# Substitutions in an antibody Fv against a Streptomyces anti-anti-sigma factor

The target was an anti-anti-sigma factor from an unclassified Streptomyces, possibly a single domain of it.

Target sequence: MTDAPPARILRLSSTLIGPDALKITVRGELDVDSAPEFQDAVAEQLTAHAGLRSLHVDCGGLALCDSMGLSALLMVHRRTSTLGVRLHLEERPPALDRLLTVTGTLEHLTAPPVPPRLPLH

Starting Fv, numbered sequentially along each chain: VH: EVKLVESGGGLVQPGGSLSLSCAASGFTSTDPYSTWVRQPPGKALEWLALIRSQANGGTTEYSASVKGRFTISRDNSQSILYLQMNALRAEDSATYYCTRRDLWENTLAYWGQGTTLTVSS VL: DIQMTQSPASLSVSVGETVTITCRATKNIRYRLAWYQQKQGRSPQLLVYAADDLADGVPSRFSGSGSGTQFSLRINSLQSEDFGNYYCQHRSYSRYTFGGGTKLEIK

Predicted starting complex, target first:
């Protein structure tokens, strides 16, 4: 038996891990078919939990992330940044780290946000 | 306990108009992804329209069979989904269901009990 | 546009028999298929999602299989509460498509 895990369709769950921290667990494939659904689900969670300080995306069950999946992660990062919510991409599989490195997006998606600069930072 | 209740069905002459409502109660989310599905007597289910959450722009999609004649809309403050139906035809006679999608399992998880429309001369 | 073809359109079977219902898609939809049960006079209820994952509370006598363009719903040891209509369903980001349905009747 050589089958991949049965969770190849994108499946998401969410759990508050603190009074202002939300964890979203991602399993399955993040590609052209599922990327818009992932973006929609994250947007709904951010709206449903106003006042979050951090969003933690657990990527440990991610079986595939192609360029459309990367676009979805970038859109999520833009949305969390606009809301002042810190994004954490956790448990990244080596294939995801490799994708982020080759595309030059690793630091953008994983660095802590720089506080907004007033003219006199 | 969650509940969806459709109302507004009845008897209408061809060419007429009718508005259906779907009241939601017991749901945690006030910004749902919702659809309308109909079923003519003794026939198959047919999806008609969807409306995405306001967090995702409240965008809509329609099946070819109703596009231009039917309009899906929503009042999130009252938890009511609407279907405005114009230019009704005999083939629009059906039981109409409102549904909410569970994005986490990507399914139509919640259904009302339906309201019946008859279009007849 | 993807269309879903179910077969058979109807079946007469006895309690205790094993039943298989099929669904075919006009394009490769991988595993993006669900099955719904609709008992007479009731709204549909989810049985299977992702081609082969049972929804919560669904008895293990139900099973889904298939991928790509060909899918099946199997009911082992049919029970009296299993009679009704069965629909397969595909969705994309922008639309839902149901199969034509299978009516399961007591013999």
């Amino acid at each position: 038996m050589t089958d991949a895990p049965p969770a190849r369709i994108l499946r998401l769950s969410s759990t508050l891990i603190g009074p202002d921290a939300l964890k979203i667990t991602v399993r399955g494939e993040l590609d052209v078919d599922s990327a818009p659904e992932f973006q929609d689900a994250v947007a709904e969670q951010l709206t449903a939990h106003a006042g979050l300080r951090s969003l933690h995306v657990d990527c440990g069950g991610l079986a595939l992330c192609d360029s459309m999946g990367l676009s979805a992660l970038l859109m999520v990062h833009r949305r969390t940044s606009t809301l002042g919510v810190r994004l954490h991409l956790e448990e990244r599989p080596p294939a995801l780290d490799r994708l982020l490195t080759v595309t030059g997006t690793l630091e953008h998606l994983t660095a802590p946000p720089v506080p907004p600069r007033l003219p006199l930072h | 306990e969650v509940k969806l209740v459709e109302s507004g069905g009845g008897l209408v002459q061809p060419g007429g108009s009718l508005s259906l409502s779907c009241a939601a109660s017991g749901f945690t989310s006030t910004d749902p992804y919702s659809t309308w599905v109909r079923q003519p007597p003794g026939k198959a289910l047919e999806w008609l329209a969807l409306i995405r959450s306001q967090a995702n722009g409240g965008t809509t999609e329609y099946s070819a069979s109703v596009k231009g004649r039917f309009t899906i809309s929503r009042d999130n403050s009252q938890s009511i989904l609407y279907l405005q139906m114009n230019a009704l035809r005999a083939e629009d006679s059906a039981t109409y269901y409102c549904t909410r999608r569970d994005l986490w399992e990507n399914t139509l998880a919640y259904w009302g009990q339906g309201t019946t429309l008859t279009v007849s001369s | 546009d993807i269309q879903m073809t179910q077969s058979p359109a109807s079946l007469s079977v006895s309690v205790g028999e094993t039943v298989t219902i099929t669904c075919r898609a006009t394009k490769n939809i991988r595993y993006r298929l669900a099955w719904y049960q609709q008992k007479q006079g009731r709204s549909p209820q989810l049985l299977v999602y992702a081609a082969d994952d049972l929804a919560d509370g669904v008895p293990s006598r139900f099973s889904g299989s298939g991928s790509g363009t060909q899918f099946s719903l199997r009911i082992n040891s049919l029970q009296s509460e299993d009679f009704g209509n069965y629909y397969c369903q595909h969705r994309s980001y922008s639309r839902y498509t149901f199969g034509g349905g299978t009516k399961l009747e007591i013999k």

All structures and outcomes below were predicted by computation, and none was measured.

## Design 1: VH N56W/VH N106R/VL R30I

Given VH N56W/VH N106R/VL R30I, predicted binding dropped sharply. In the starting Fv, VH N56 (CDR-H2) hydrogen-bonded to the backbone of target D40, VH N106 (CDR-H3) hydrogen-bonded to target E37, and VL R30 (CDR-L1) formed salt bridges with target E29 and D31. The variant could not be placed reliably, and no single substitution could be blamed. The starting Fv remained the parent sequence.

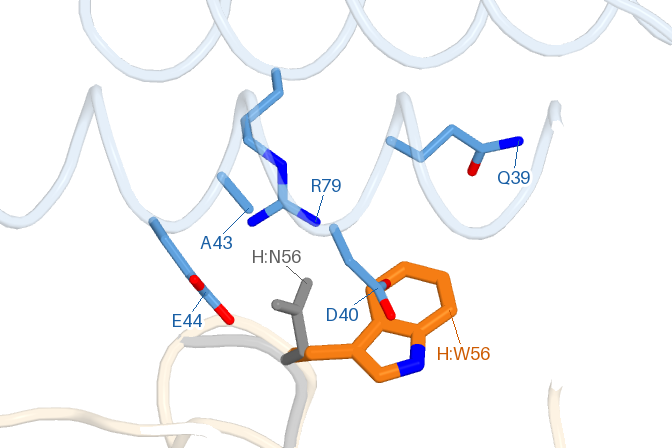
VH N56W laid onto the earlier pose near target D40, E44 and R79, with the old side chain gray, the new one orange and target residues blue. Dashes in these pictures mark polar contacts in a single prediction; only those that persist from model to model count as bonds in the text.

## Design 2: VL R30Y

VL R30Y appeared to impair modelled binding severely, and was discarded. Its position on the target was again uncertain. Tyrosine cannot replace the salt bridges to target E29 and D31, which suggested that this acidic loop needed a positive partner. The same loss may have contributed in design 1.

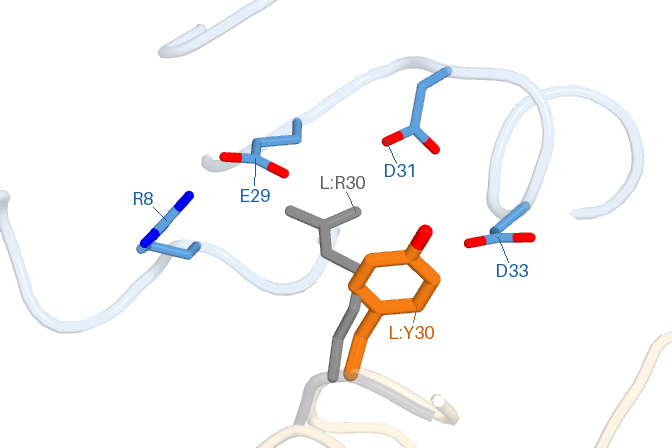
VL R30Y laid onto the earlier pose near target E29, D31 and D33.

## Design 3: VH W104L

Grafting VH W104L onto the parent sequence improved its predicted grip on the target. Both tryptophan and leucine at this CDR-H3 position only grazed R11 and L12 on a target strand, so the contacts did not explain the gain. The smaller hydrophobic side chain may have been easier to accommodate. This design became the parent sequence.

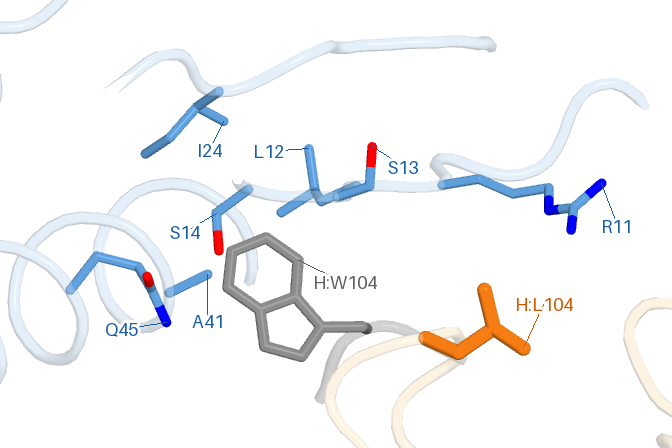
VH W104L with target R11, L12, S13 and S14.

## Design 4: VL Y31H

With VL Y31H, predicted affinity was compromised. In the current parent sequence, this CDR-L1 tyrosine rested against target P6 and A7, whereas histidine only brushed target I9. VH L104 picked up contact with target S13, but that apparently did not offset the reduced contact with the N-terminal loop. The tyrosine stayed.

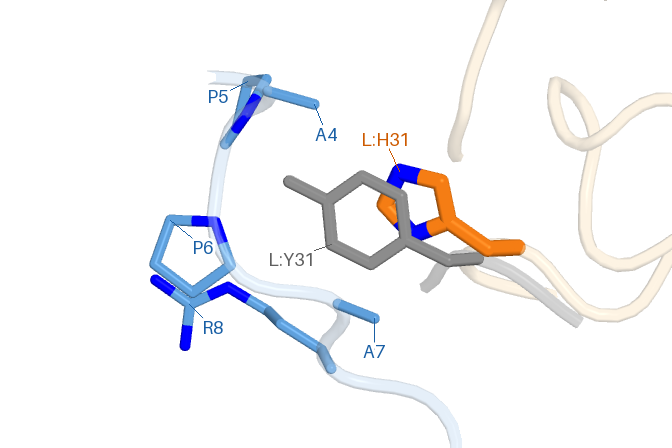
VL Y31H with target P6, A7 and R8.

## Design 5: VH L103R

Computed binding fell steeply with VH L103R. The CDR-H3 leucine had lain against A41 and E44 on a target helix. Arginine contacted target E37 and formed a salt bridge with E44, but the Fv shifted. VH S53 traded target E44 for D40, and VH N56 lost its backbone hydrogen bond to D40 while reaching P36 and Q39. The new salt bridge probably cost a better fit along the helix, and the leucine was kept.

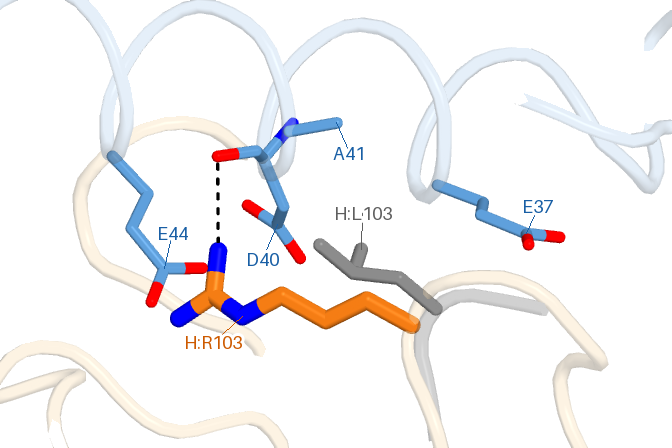
VH L103R with target E37, D40, A41 and E44, the old binder laid onto the new pose.

## Design 6: VH L103N/VH L104E/VL Y31V

VH L103N/VH L104E/VL Y31V appeared to weaken predicted binding. VH N103 lost target A41 and scarcely reached E44, VH E104 made no lasting contact, and VL V31 lay against target I9 instead of P6 and A7. The hydrogen bond from VH N106 to target E37 disappeared, as did contact between VL A50 and target I9. Making both CDR-H3 leucines polar was a plausible cause, although it was not tested separately. None of the three was retained.

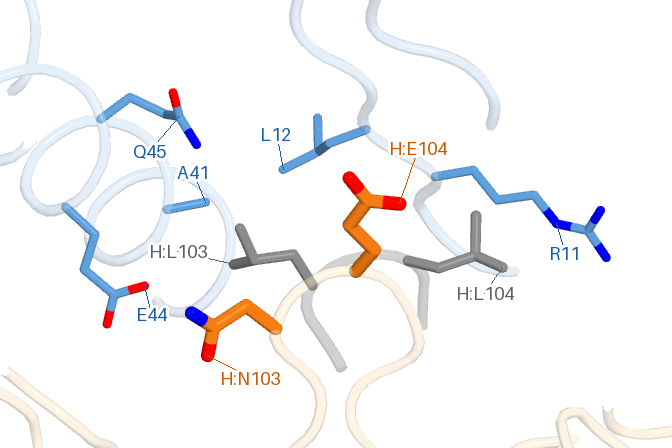
VH L103N/L104E with target R11, L12, A41, E44 and Q45.

## Design 7: VL Y31E

Introducing VL Y31E tightened the modelled grip on the target. Where tyrosine had contacted target P6 and A7, glutamate lay along R8 and I9 and hydrogen-bonded to the I9 backbone. VL A50 exchanged its contact with target I9 for a backbone hydrogen bond to R8, and VH A55 gained one to target R79. VL R30 gained contact with target I9 but lost its salt bridge to D31.

Neither histidine nor valine had made the hydrogen bond to I9, so it may have been what set glutamate apart. This design became the parent sequence.

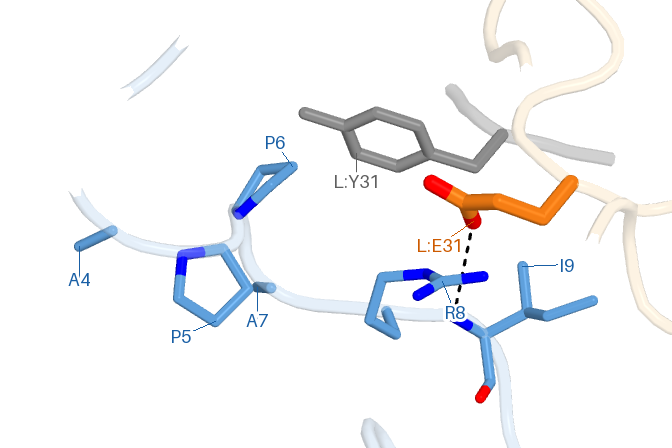
VL Y31E with target P6, A7, R8 and I9.

## Design 8: VL D53E

For VL D53E, predicted affinity was essentially unaltered. Aspartate and glutamate at this CDR-L2 position both formed a salt bridge with target R11, suggesting that either length could deliver the charge. The parent sequence was unchanged.

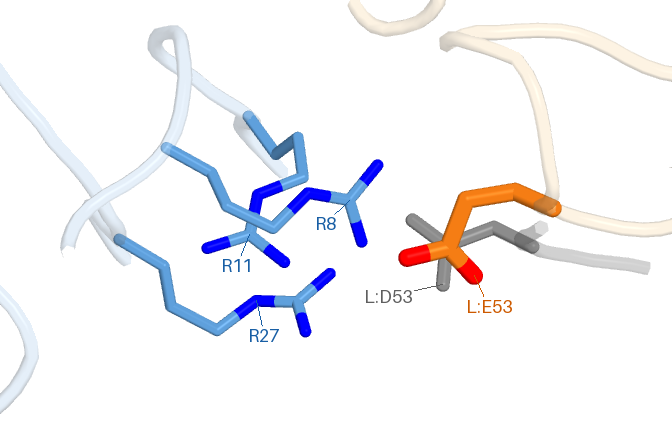
VL D53E with target R8, R11 and R27.

## Design 9: VH S53I/VH N106S/VL D53E

Given VH S53I/VH N106S/VL D53E, computed binding rose. In CDR-H2, VH S53 had hydrogen-bonded to target E44, whereas isoleucine settled against D40. VH S106, like the asparagine before it, only skimmed target E37, and VL E53 preserved the salt bridge to target R11.

Elsewhere, VH R101 gained a salt bridge with target E37 and VH S29 met target E44. VH N56 lost its packing and backbone hydrogen bond with target D40, and VH L104 lost contact with target Q45. Since VL D53E alone had been neutral, the gain probably involved one or both VH substitutions. All three entered the parent sequence.

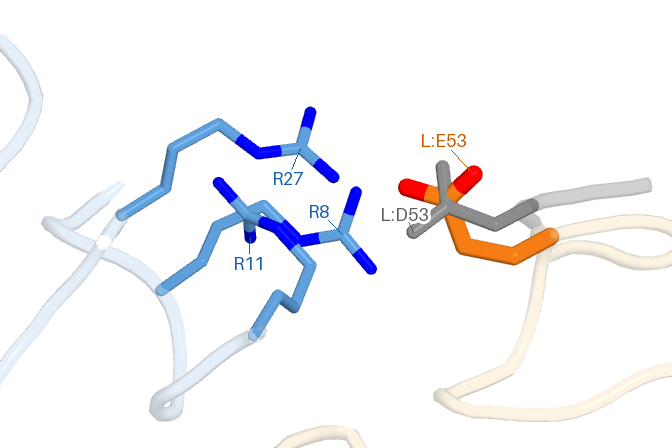
VL D53E with target R8, R11 and R27.

## Design 10: VH D102N

VH D102N appeared to have little effect on predicted binding. Neither side chain at this CDR-H3 position engaged the target consistently. Contacts appeared elsewhere, including VH L104 with target S14 and a salt bridge from VL E53 to target R27, but brought no net benefit. The substitution was not adopted.

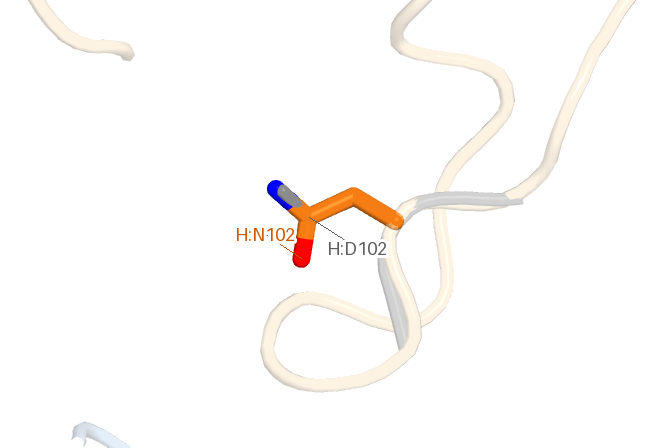
VH D102N, with no target residue close enough to draw.

## Design 11: VH N56D

Adding VH N56D to the parent sequence left its predicted grip about the same. The asparagine had hydrogen-bonded to target D40 and R79. Aspartate lost those bonds and placed a like charge beside D40, while still touching it. New contacts, including a hydrogen bond from VH S29 to target E44, may have compensated. The asparagine stayed.

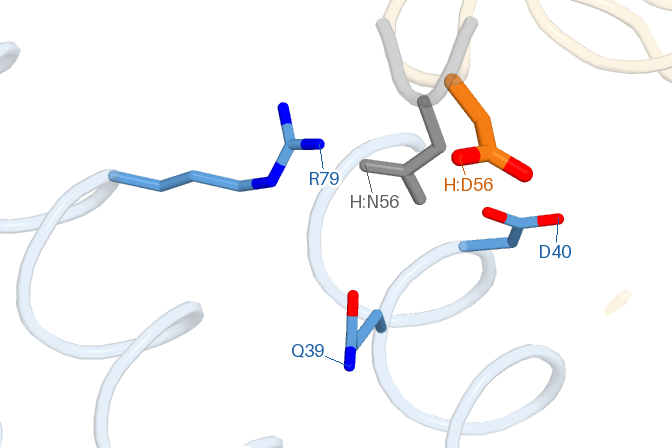
VH N56D with target Q39, D40 and R79.

## Design 12: VH R52K

With VH R52K, modelled affinity was about unaltered. Neither residue at this CDR-H2 position held a contact with the target, and the exchange conserved the charge, consistent with a neutral result. It was not carried forward.

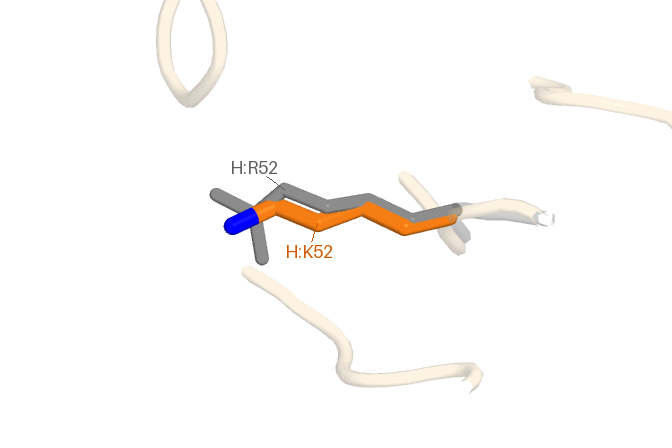
VH R52K, with no target residue close enough to draw.

## Design 13: VH P32Y

Predicted binding dropped with VH P32Y. Neither proline nor tyrosine made persistent target contact, but nearby VH S29 moved from target E44 to A48, and VH L104 touched target Q45. Proline restricts the backbone and may have held CDR-H1 in a useful shape. It was retained.

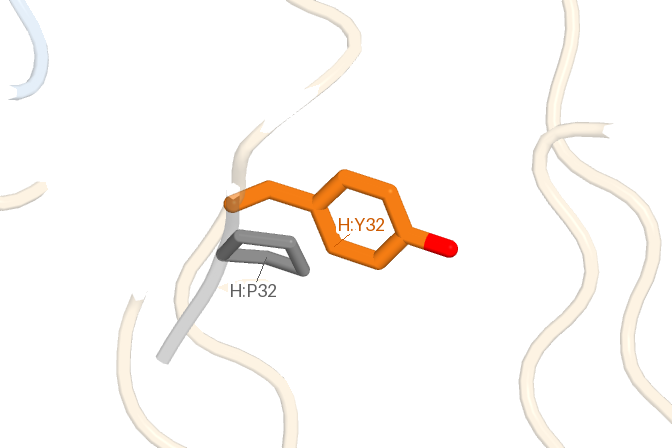
VH P32Y, with no target residue close enough to draw.

## Design 14: VH R101L

VH R101L appeared to impair computed binding. The CDR-H3 arginine had formed a salt bridge with target E37, while leucine found no stable partner. That loss probably outweighed the new contacts of VH S29 with target E44 and VH L104 with target Q45. The arginine remained.

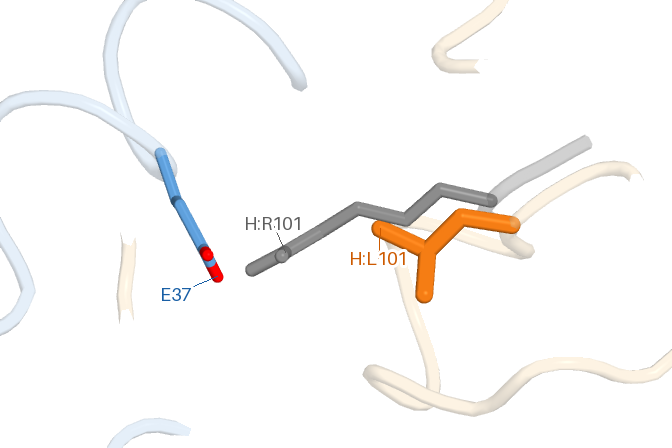
VH R101L with target E37.

## Design 15: VH I53K

Grafting VH I53K onto the parent sequence greatly loosened its predicted grip. Isoleucine had rested against target D40, but the lysine variant gave no dependable binding geometry. Although target D40 and E44 offered opposite charges, a long, charged side chain may have fitted less well than serine or isoleucine. It was discarded.

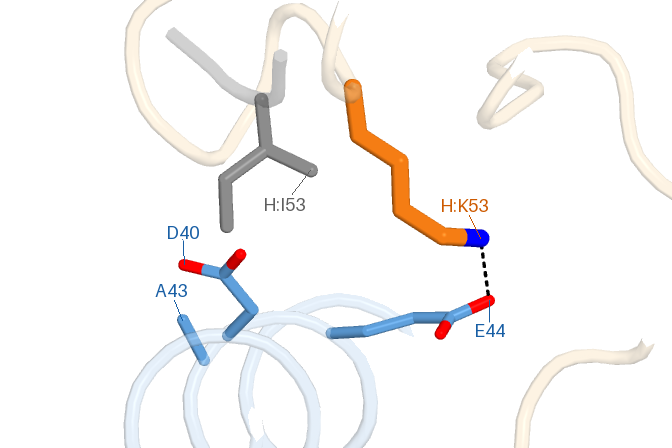
VH I53K with target D40, A43 and E44.

## The final design and what the target favored

Design 9 was the best overall, carrying VH S53I/W104L/N106S and VL Y31E/D53E. Its predicted binding was far better than that of the starting Fv, and its interface was modelled with confidence.

Final sequence: VH: EVKLVESGGGLVQPGGSLSLSCAASGFTSTDPYSTWVRQPPGKALEWLALIRIQANGGTTEYSASVKGRFTISRDNSQSILYLQMNALRAEDSATYYCTRRDLLESTLAYWGQGTTLTVSS VL: DIQMTQSPASLSVSVGETVTITCRATKNIRERLAWYQQKQGRSPQLLVYAADELADGVPSRFSGSGSGTQFSLRINSLQSEDFGNYYCQHRSYSRYTFGGGTKLEIK

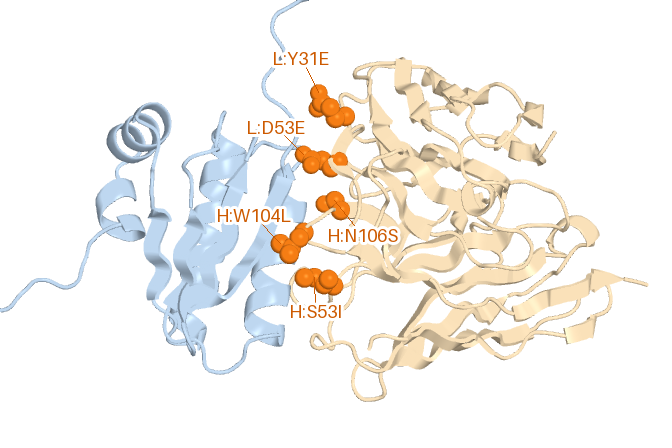
The final complex, with the target pale blue, the Fv pale orange and side chains that differ from the start as orange spheres.

The predictions favored positive side chains facing specific target acids: VL R30 at E29, and VH R101 and VL R91 at E37. At the target's basic N-terminal stretch, they favored acidic ones: VL D52 at R8, aspartate or glutamate at VL 53 for R11, and VL E31 bonding to the I9 backbone.

Along the target helix, the favored design used uncharged side chains, with VH I53 and VL Y93 at D40 and VH L103 across D40, A41 and E44. Beside the target strand at L12 and S13, leucine was preferred to tryptophan at VH 104.

The predictions argued against removing VL R30, VH R101 or VH P32, and against histidine at VL 31. They also disfavored lysine at VH 53 and arginine at VH 103, even though both faced an acidic helix. Opposite charge appeared to help only where the side chain also fitted.